# Editing a nanobody against an RraB domain protein

A phenylalanine on a loop offers a nonpolar ring within an otherwise acid-rich site on the target, a bacterial Regulator of ribonuclease activity B (RraB) domain-containing protein.

Target sequence: MAYIPNDATGDALRRFIKNGSNLSELMEIDFFVAVPSKQKGNQVALEARALGFNASVEFDVENSDWTCYCTKTLIPEYLEVVKIEKQLSYIAKPHGGYTDGFGSFGNADTNERGKV

Starting nanobody: QVQLVESGGGLVQAGGSLRLSCAASGFTFRRYIFNWFRRAPGKEREFVAAIYSGGGNTFYTDSVQGRFTISRDHAKNTVSLQMNSLRPEDTAVYYCAAESARAHSDDEYWGQGTRVTVSA

Co-folded model of the target and the binder:
């Protein structure tokens, strides 16, 4: 099992484990890129797709702003996740955007999601 | 204060359809996952479907895949569950829940539930 640092990304990975995910298996992860407009989000999405992401631009009513959801399936090792966050930050900056964390529905059996 | 209120439950015959709605308000953080869960009498609560608060990606438990559709209406600030081809085993109290979409947060909120009964 790889070492997971005590930082925000490490906390996210530990939370995936707590919720039943197996970090040694492929997992679909959504990376969030905040963008100032739909048009700028579409430009981020185009560049993210060129790097192998699925991407969609959605209005985030709770924040009254736009998000480009950049989705990729990977084995979520700490360094790979950090690398992806840096790639997306590089894509986002010229369009006035920034990376804003990541999430996942996990890779656990659906019968185990939400059980306590 | 986060508030989730379900509606649309009722009695329906097997093979029929029903649309549940969840009115969501009071969120103070970016990005949530909206979930539907259900609890049948005498059973544990089980996951049904999920969607990001901004829309886009969805996720379903295997037993409802292809029959249920979760959706987000930004104008009404609601989350819906369209339930088609209903079966008696879908009988349950259905709960709307919200959790932080960011993996490093564990915020979680629940509605009171709405009852769905599917008769043979």
């Amino acid at each position: 099992m790889a070492y997971i640092p005590n930082d925000a990304t490490g906390d996210a990975l530990r939370r995936f484990i707590k919720n039943g995910s197996n970090l040694s298996e492929l997992m679909e992860i959504d990376f969030f890129v905040a963008v100032p407009s739909k048009q700028k989000g579409n430009q981020v999405a185009l560049e993210a797709r060129a790097l192998g992401f699925n991407a969609s631009v959605e209005f985030d009513v709770e924040n009254s702003d736009w998000t480009c959801y950049c989705t990729k399936t990977l084995i979520p090792e700490y360094l790979e996740v950090v690398k992806i966050e840096k790639q997306l930050s590089y894509i986002a900056k010229p369009h006035g955007g920034y990376t804003d964390g990541f999430g996942s529905f996990g890779n656990a059996d659906t019968n185990e999601r939400g059980k306590v | 204060q986060v508030q989730l209120v379900e509606s649309g439950g009722g009695l329906v015959q097997a093979g029929g359809s029903l649309r549940l709605s969840c009115a969501a308000s009071g969120f103070t953080f970016r990005r949530y996952i909206f979930n539907w869960f259900r609890r049948a009498p005498g059973k544990e609560r089980e996951f049904v479907a999920a969607i990001y608060s901004g829309g886009g990606n969805t996720f379903y438990t295997d037993s409802v895949q292809g029959r249920f559709t979760i959706s987000r209406d930004h104008a009404k600030n609601t989350v819906s569950l369209q339930m088609n081809s209903l079966r008696p085993e879908d009988t349950a109290v259905y709960y709307c829940a919200a959790e932080s979409a960011r993996a490093h947060s564990d915020d979680e909120y629940w509605g009171q539930g709405t009852r769905v009964t599917v008769s043979a």

All structures and binding effects here are computed estimates that await experimental confirmation. Numbering runs sequentially along each chain and follows no antibody scheme.

That phenylalanine is target F105, initially met by binder I33, A50, Y52 and F59. Each mutant is built on and compared with the reference, the best design so far.

## G56D

Q: What does an aspartate do in CDR2?

A: It is predicted to diminish binding. Binder G56 grazes target E58, so charge repulsion is plausible, but the mutant has no reliable pose to check.

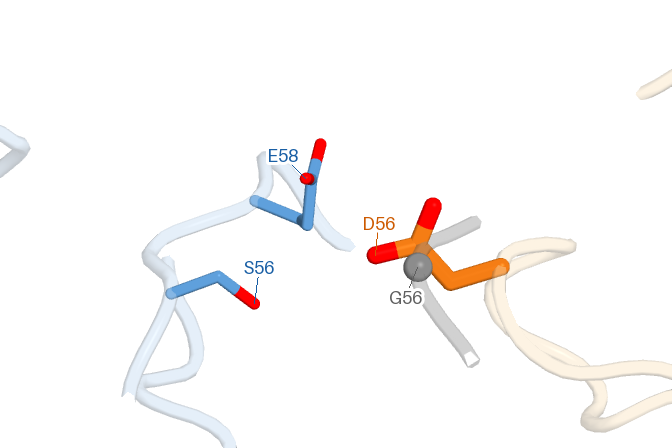
G56D near target S56 and E58, with the old side chain gray, the new one orange and target residues blue. Throughout, dashed lines are the polar contacts of just the one model drawn; the text goes by what most predictions agree on, which may be fewer bonds.

## H104F

Q: How does phenylalanine compare with histidine in CDR3?

A: It is expected to enhance affinity greatly, and becomes the reference. Binder H104 rests against target A12, while F104 also reaches A8, G101 and F102, a nonpolar patch that probably suits a phenyl ring. The pose shifts, and binder T28 gains hydrogen bonds to target D60 and the V61 backbone.

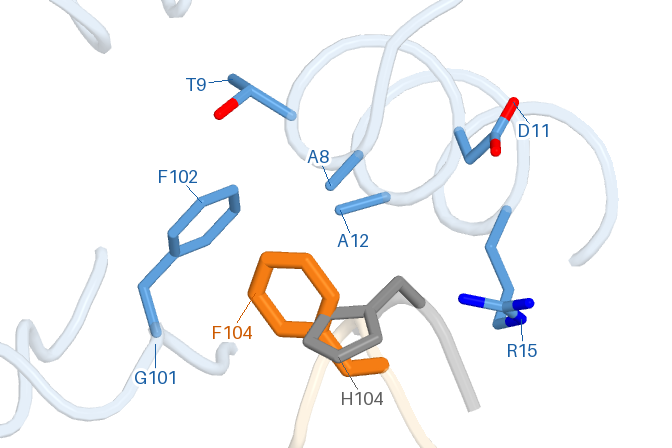
H104F with target A8, A12, G101 and F102.

## T28Y

Q: What if this CDR1 threonine becomes tyrosine?

A: Binding is predicted to diminish sharply. Binder T28 hydrogen-bonds to target D60 and the backbone of V61 and E62, whereas tyrosine makes no lasting contact. Its hydroxyl probably sits too far out to substitute.

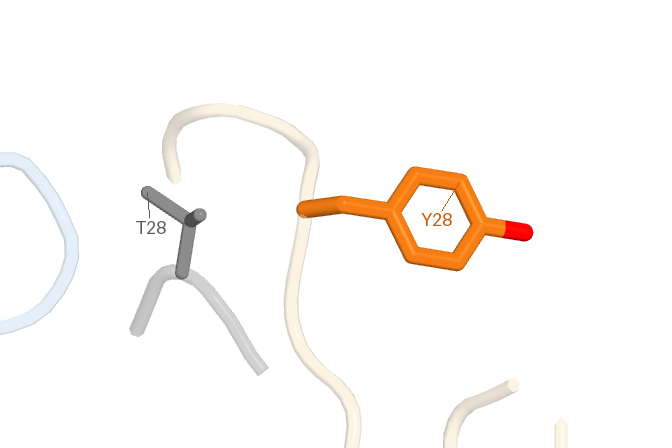
T28Y, with the old binder laid onto the new pose.

## A101R

Q: How does arginine fare at this CDR3 alanine?

A: It is expected to reduce affinity severely. Binder A101 pairs backbone to backbone with target S104. The mutant cannot be placed confidently, perhaps because a long side chain obstructs that close approach.

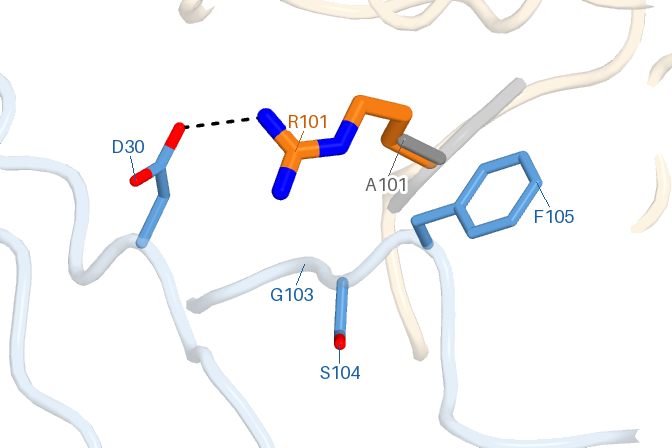
A101R with target D30, G103, S104 and F105.

## R31L

Q: What happens when leucine replaces this CDR1 arginine?

A: The edit is predicted to diminish binding. Leucine still touches target F32 but cannot form arginine's salt bridges to D60 and D100 or its hydrogen bonds to T67 and Y69. The pose shifts, suggesting that packing alone is insufficient.

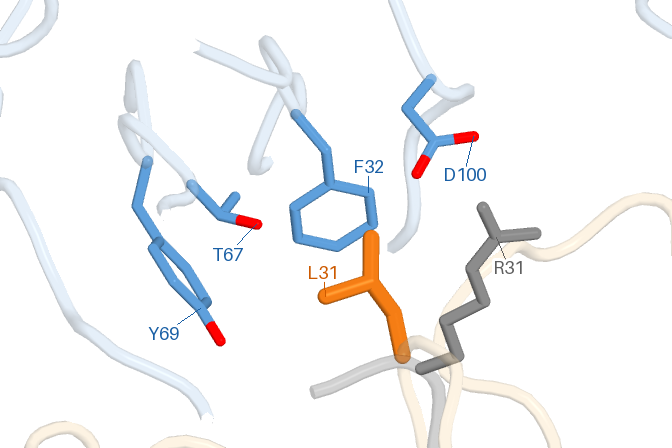
R31L with target F32, T67, Y69 and D100, the old binder laid onto the new pose.

## R30I+R31Y

Q: What if both CDR1 arginines become neutral?

A: Together the edits are expected to reduce affinity greatly. Binder I30 lies against target D60, T67 and Y69, and binder Y31 hydrogen-bonds to target T67 and D100. Salt bridges to target D30, E58, D60 and D100 vanish, a likely cost that cannot be divided between the edits.

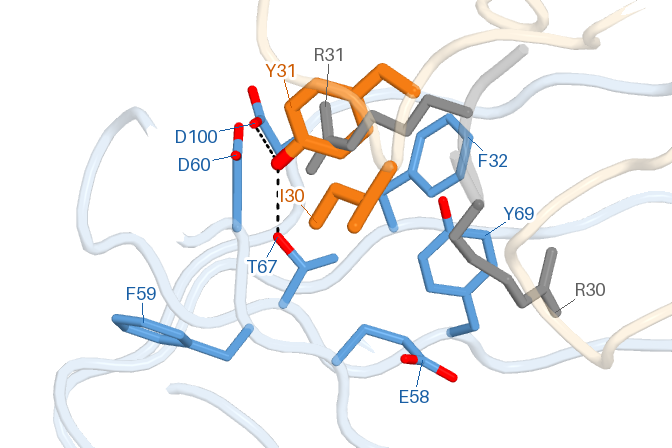
R30I+R31Y with target F32, E58, D60, T67, Y69 and D100.

## Y32F

Q: What does removing this CDR1 hydroxyl do?

A: It is predicted to diminish binding. Binder Y32 leans on target E62 and hydrogen-bonds to it, while phenylalanine only brushes it. The hydroxyl appears to secure the contact.

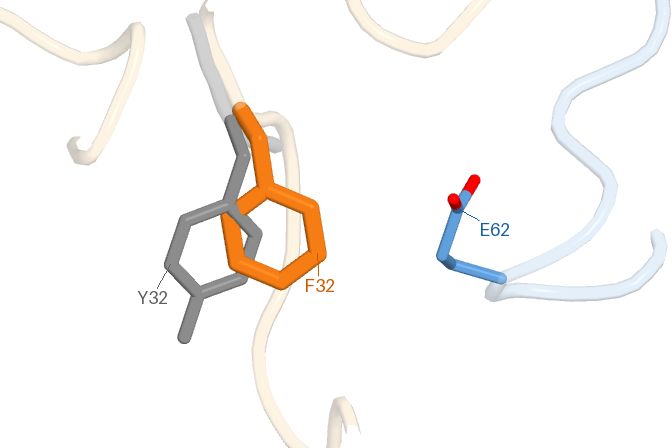
Y32F with target E62, the old binder laid onto the new pose.

## Y32V

Q: How does valine fare at the same position?

A: Valine is expected to reduce affinity. Short and nonpolar, it loses the contact with target E62. The pose shifts, and binder T28 lets go of target D60.

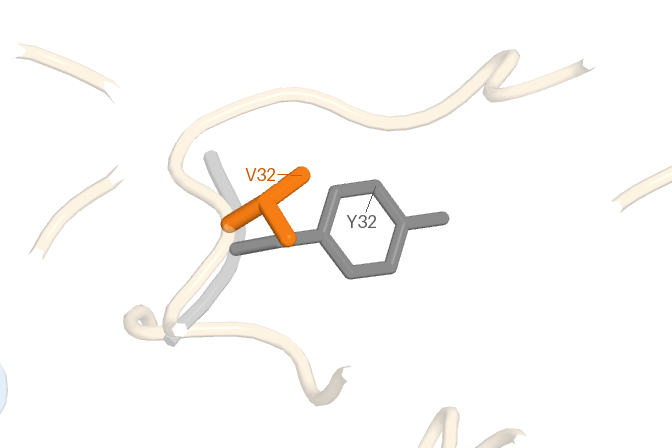
Y32V, with the old binder laid onto the new pose.

## A103F

Q: What comes of adding a ring to this CDR3 alanine?

A: Binding is predicted to diminish greatly. Binder A103 nestles among target A12, F16 and F102, its backbone hydrogen-bonded to R15 and F102. Phenylalanine, probably too large, lies against target A8, D11 and A12 instead, and neighboring binder F104 loses packing too.

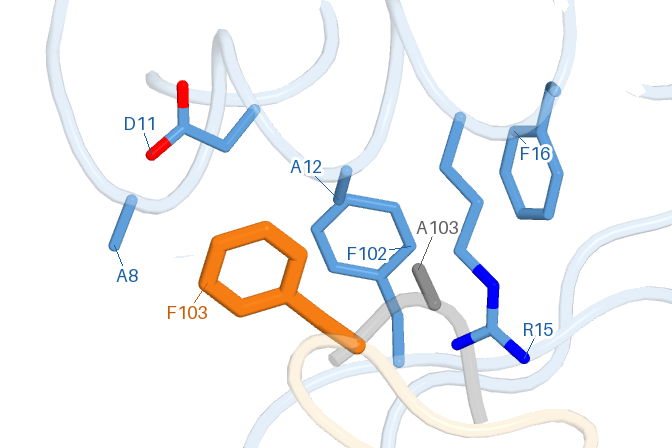
A103F with target A8, D11, A12, R15, F16 and F102.

## Y32K+F104W

Q: How do a CDR1 lysine and a CDR3 tryptophan fare together?

A: They are expected to reduce affinity sharply. Binder K32 forms a salt bridge with target E62, and binder W104 keeps phenylalanine's partners while hydrogen-bonding to the target A8 backbone. These contacts do not explain the result, though elsewhere binder R30 loses target D30 and T71.

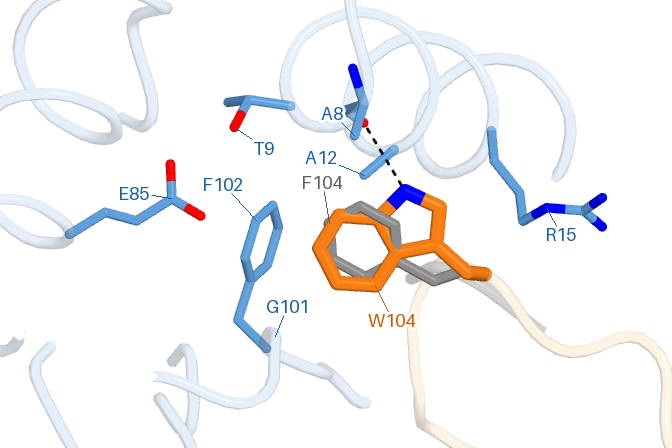
F104W with target A8, A12, G101 and F102.

## R30T

Q: What does threonine do in place of this CDR1 arginine?

A: It is predicted to diminish binding severely. Binder R30 forms salt bridges with target D30 and E58, whereas threonine merely skims E62 and N63 in a shifted pose. Reach and positive charge both seem useful here.

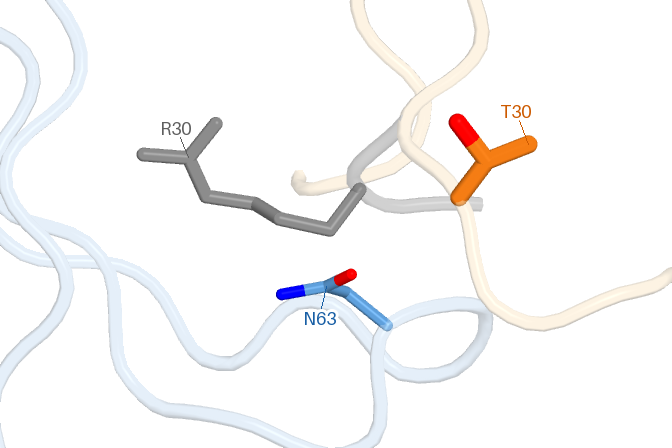
R30T with target N63, the old binder laid onto the new pose.

## S53G+R102Y

Q: What about glycine in CDR2 with tyrosine in CDR3?

A: The pair is predicted to boost binding, and becomes the reference. Binder position 53 gives up a marginal touch on target D30, while binder Y102 keeps target F32 and adds G101. Elsewhere, binder N57 gains packing on target F105, and binder E99 loses its salt bridge to target R113. Neither edit can take sole credit.

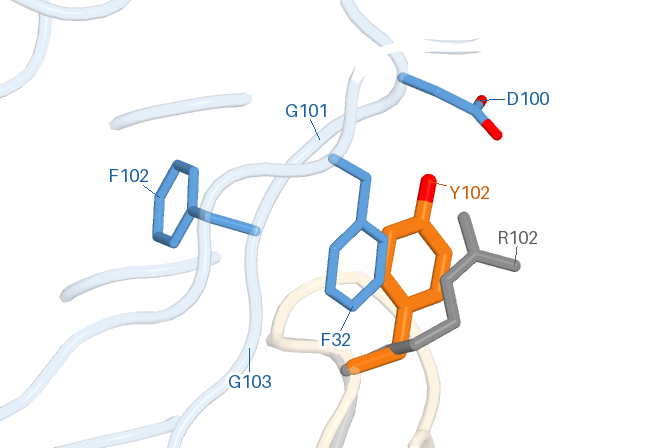
R102Y with target F32, D100 and G101.

## I33L+D106Y

Q: What follows from leucine in CDR1 and tyrosine in CDR3?

A: These edits are expected to reduce affinity greatly. Binder L33 keeps target F105 and adds R113, while binder Y106 trades a salt bridge with target R15 for packing on N19. Binder A50 and Y52 also lose target F105 and D30, respectively. Either edit could be responsible.

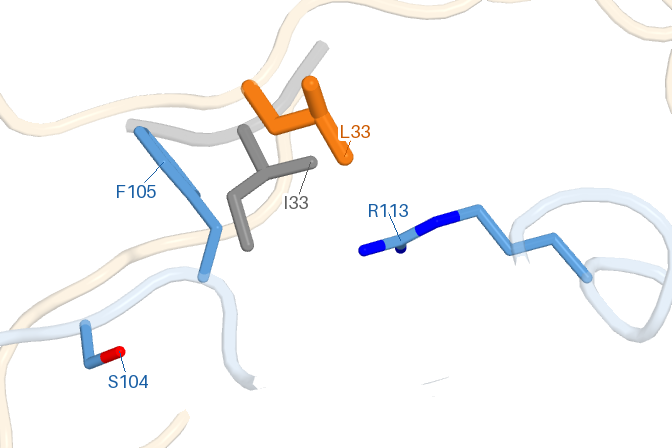
I33L with target S104, F105 and R113.

## R31T+I33F

Q: How does CDR1 respond to threonine and phenylalanine together?

A: Binding is predicted to diminish sharply, and no dependable pose emerges. Threonine cannot reproduce binder R31's salt bridges to target D60 and D100, and a ring replacing binder I33 might crowd target F105. Their separate effects are unknown.

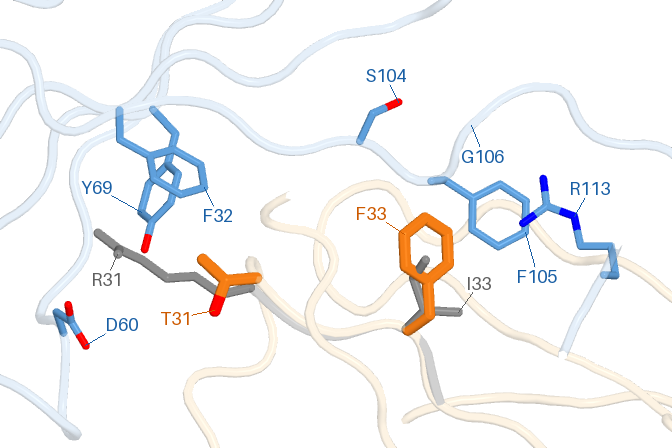
R31T+I33F laid onto the earlier design's pose, with target F32, D60, Y69 and F105.

## G54F

Q: What if this CDR2 glycine gains a ring?

A: The edit is expected to reduce affinity severely. Binder G54 has no stable target contact, and phenylalanine only grazes target E28, D30, T71 and F105. Binder A50 loses target F105 and binder Y52 loses target D30, suggesting that the bulk displaces its neighbors.

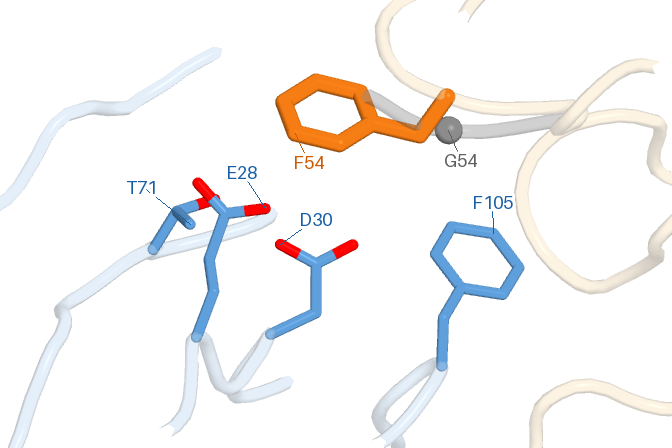
G54F with target E28, D30, T71 and F105.

## S100Y

Q: How does tyrosine fare at this CDR3 serine?

A: It is predicted to diminish binding greatly. Binder S100 has no consistent target partner and the mutant's pose is uncertain, so contacts offer no explanation.

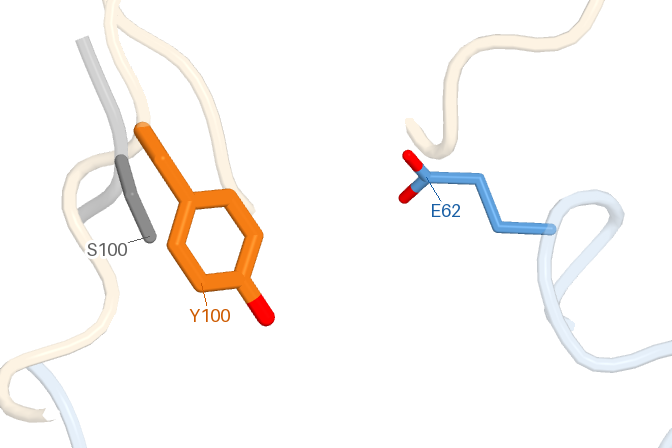
S100Y with target E62.

## F104H+S105P

Q: What happens when histidine returns to CDR3 beside a proline?

A: The combination is expected to reduce affinity sharply. In a shifted pose, binder H104 meets target D11 instead of the nonpolar patch, and binder P105 loses serine's faint touch on target R15. This fits the earlier preference for phenylalanine, though proline may contribute.

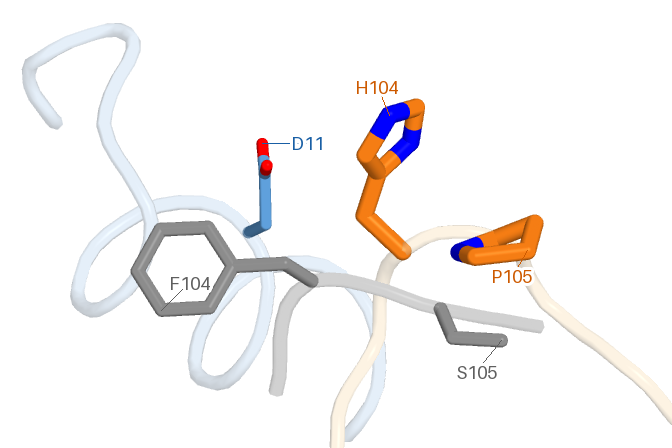
F104H+S105P with target D11, the old binder laid onto the new pose.

## Y102N

Q: What does asparagine do in place of this CDR3 tyrosine?

A: It is expected to enhance affinity, and becomes the reference. Binder N102 keeps target F32 but gives up G101. Binder T28 gains a hydrogen bond to target E62, while binder R31 loses its bond to target Y69. These exchanges do not clearly explain the gain.

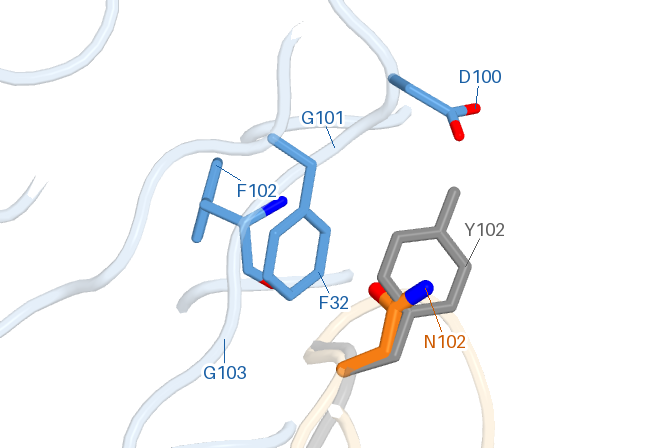
Y102N with target F32, D100 and G101.

## S53G+R102N+H104F

The best design overall carries these edits relative to the start, and together they are predicted to boost binding greatly.

Final sequence: QVQLVESGGGLVQAGGSLRLSCAASGFTFRRYIFNWFRRAPGKEREFVAAIYGGGGNTFYTDSVQGRFTISRDHAKNTVSLQMNSLRPEDTAVYYCAAESANAFSDDEYWGQGTRVTVSA

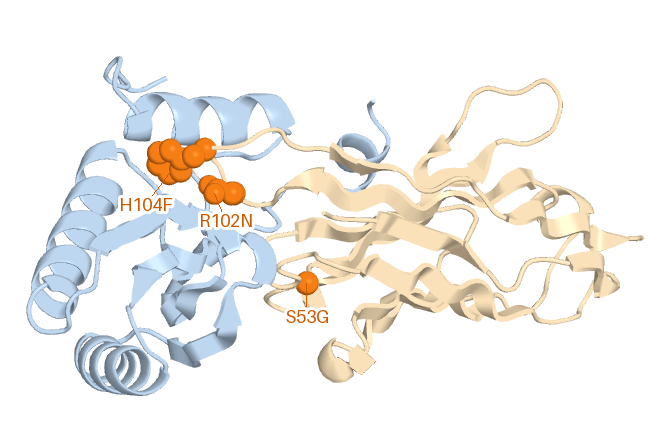
The whole final complex, with the target pale blue, the binder pale orange and side chains that differ from the start as orange spheres.

## What this target wants

In the binder's CDR3, the predictions favor phenylalanine at 104 for the patch around target A8, A12 and F102, and small alanines at 101 and 103, where the backbone hydrogen-bonds to the target. Binder position 102 needs no positive charge, and asparagine is preferred to tyrosine.

In CDR1, they favor polar partners for the target's acids: binder R30 for target E58, binder R31 for target D60 and D100, and the hydroxyls of binder T28 and Y32 for target E62. Binder I33, A50, Y52, N57 and F59 supply the packing around target F105 and appear worth preserving.

The predictions argue against neutralizing the CDR1 arginines, placing an acid at binder position 56, or adding bulk at binder positions 28, 54, 100, 101 and 103. Even a residue with no target contact may have no room to grow.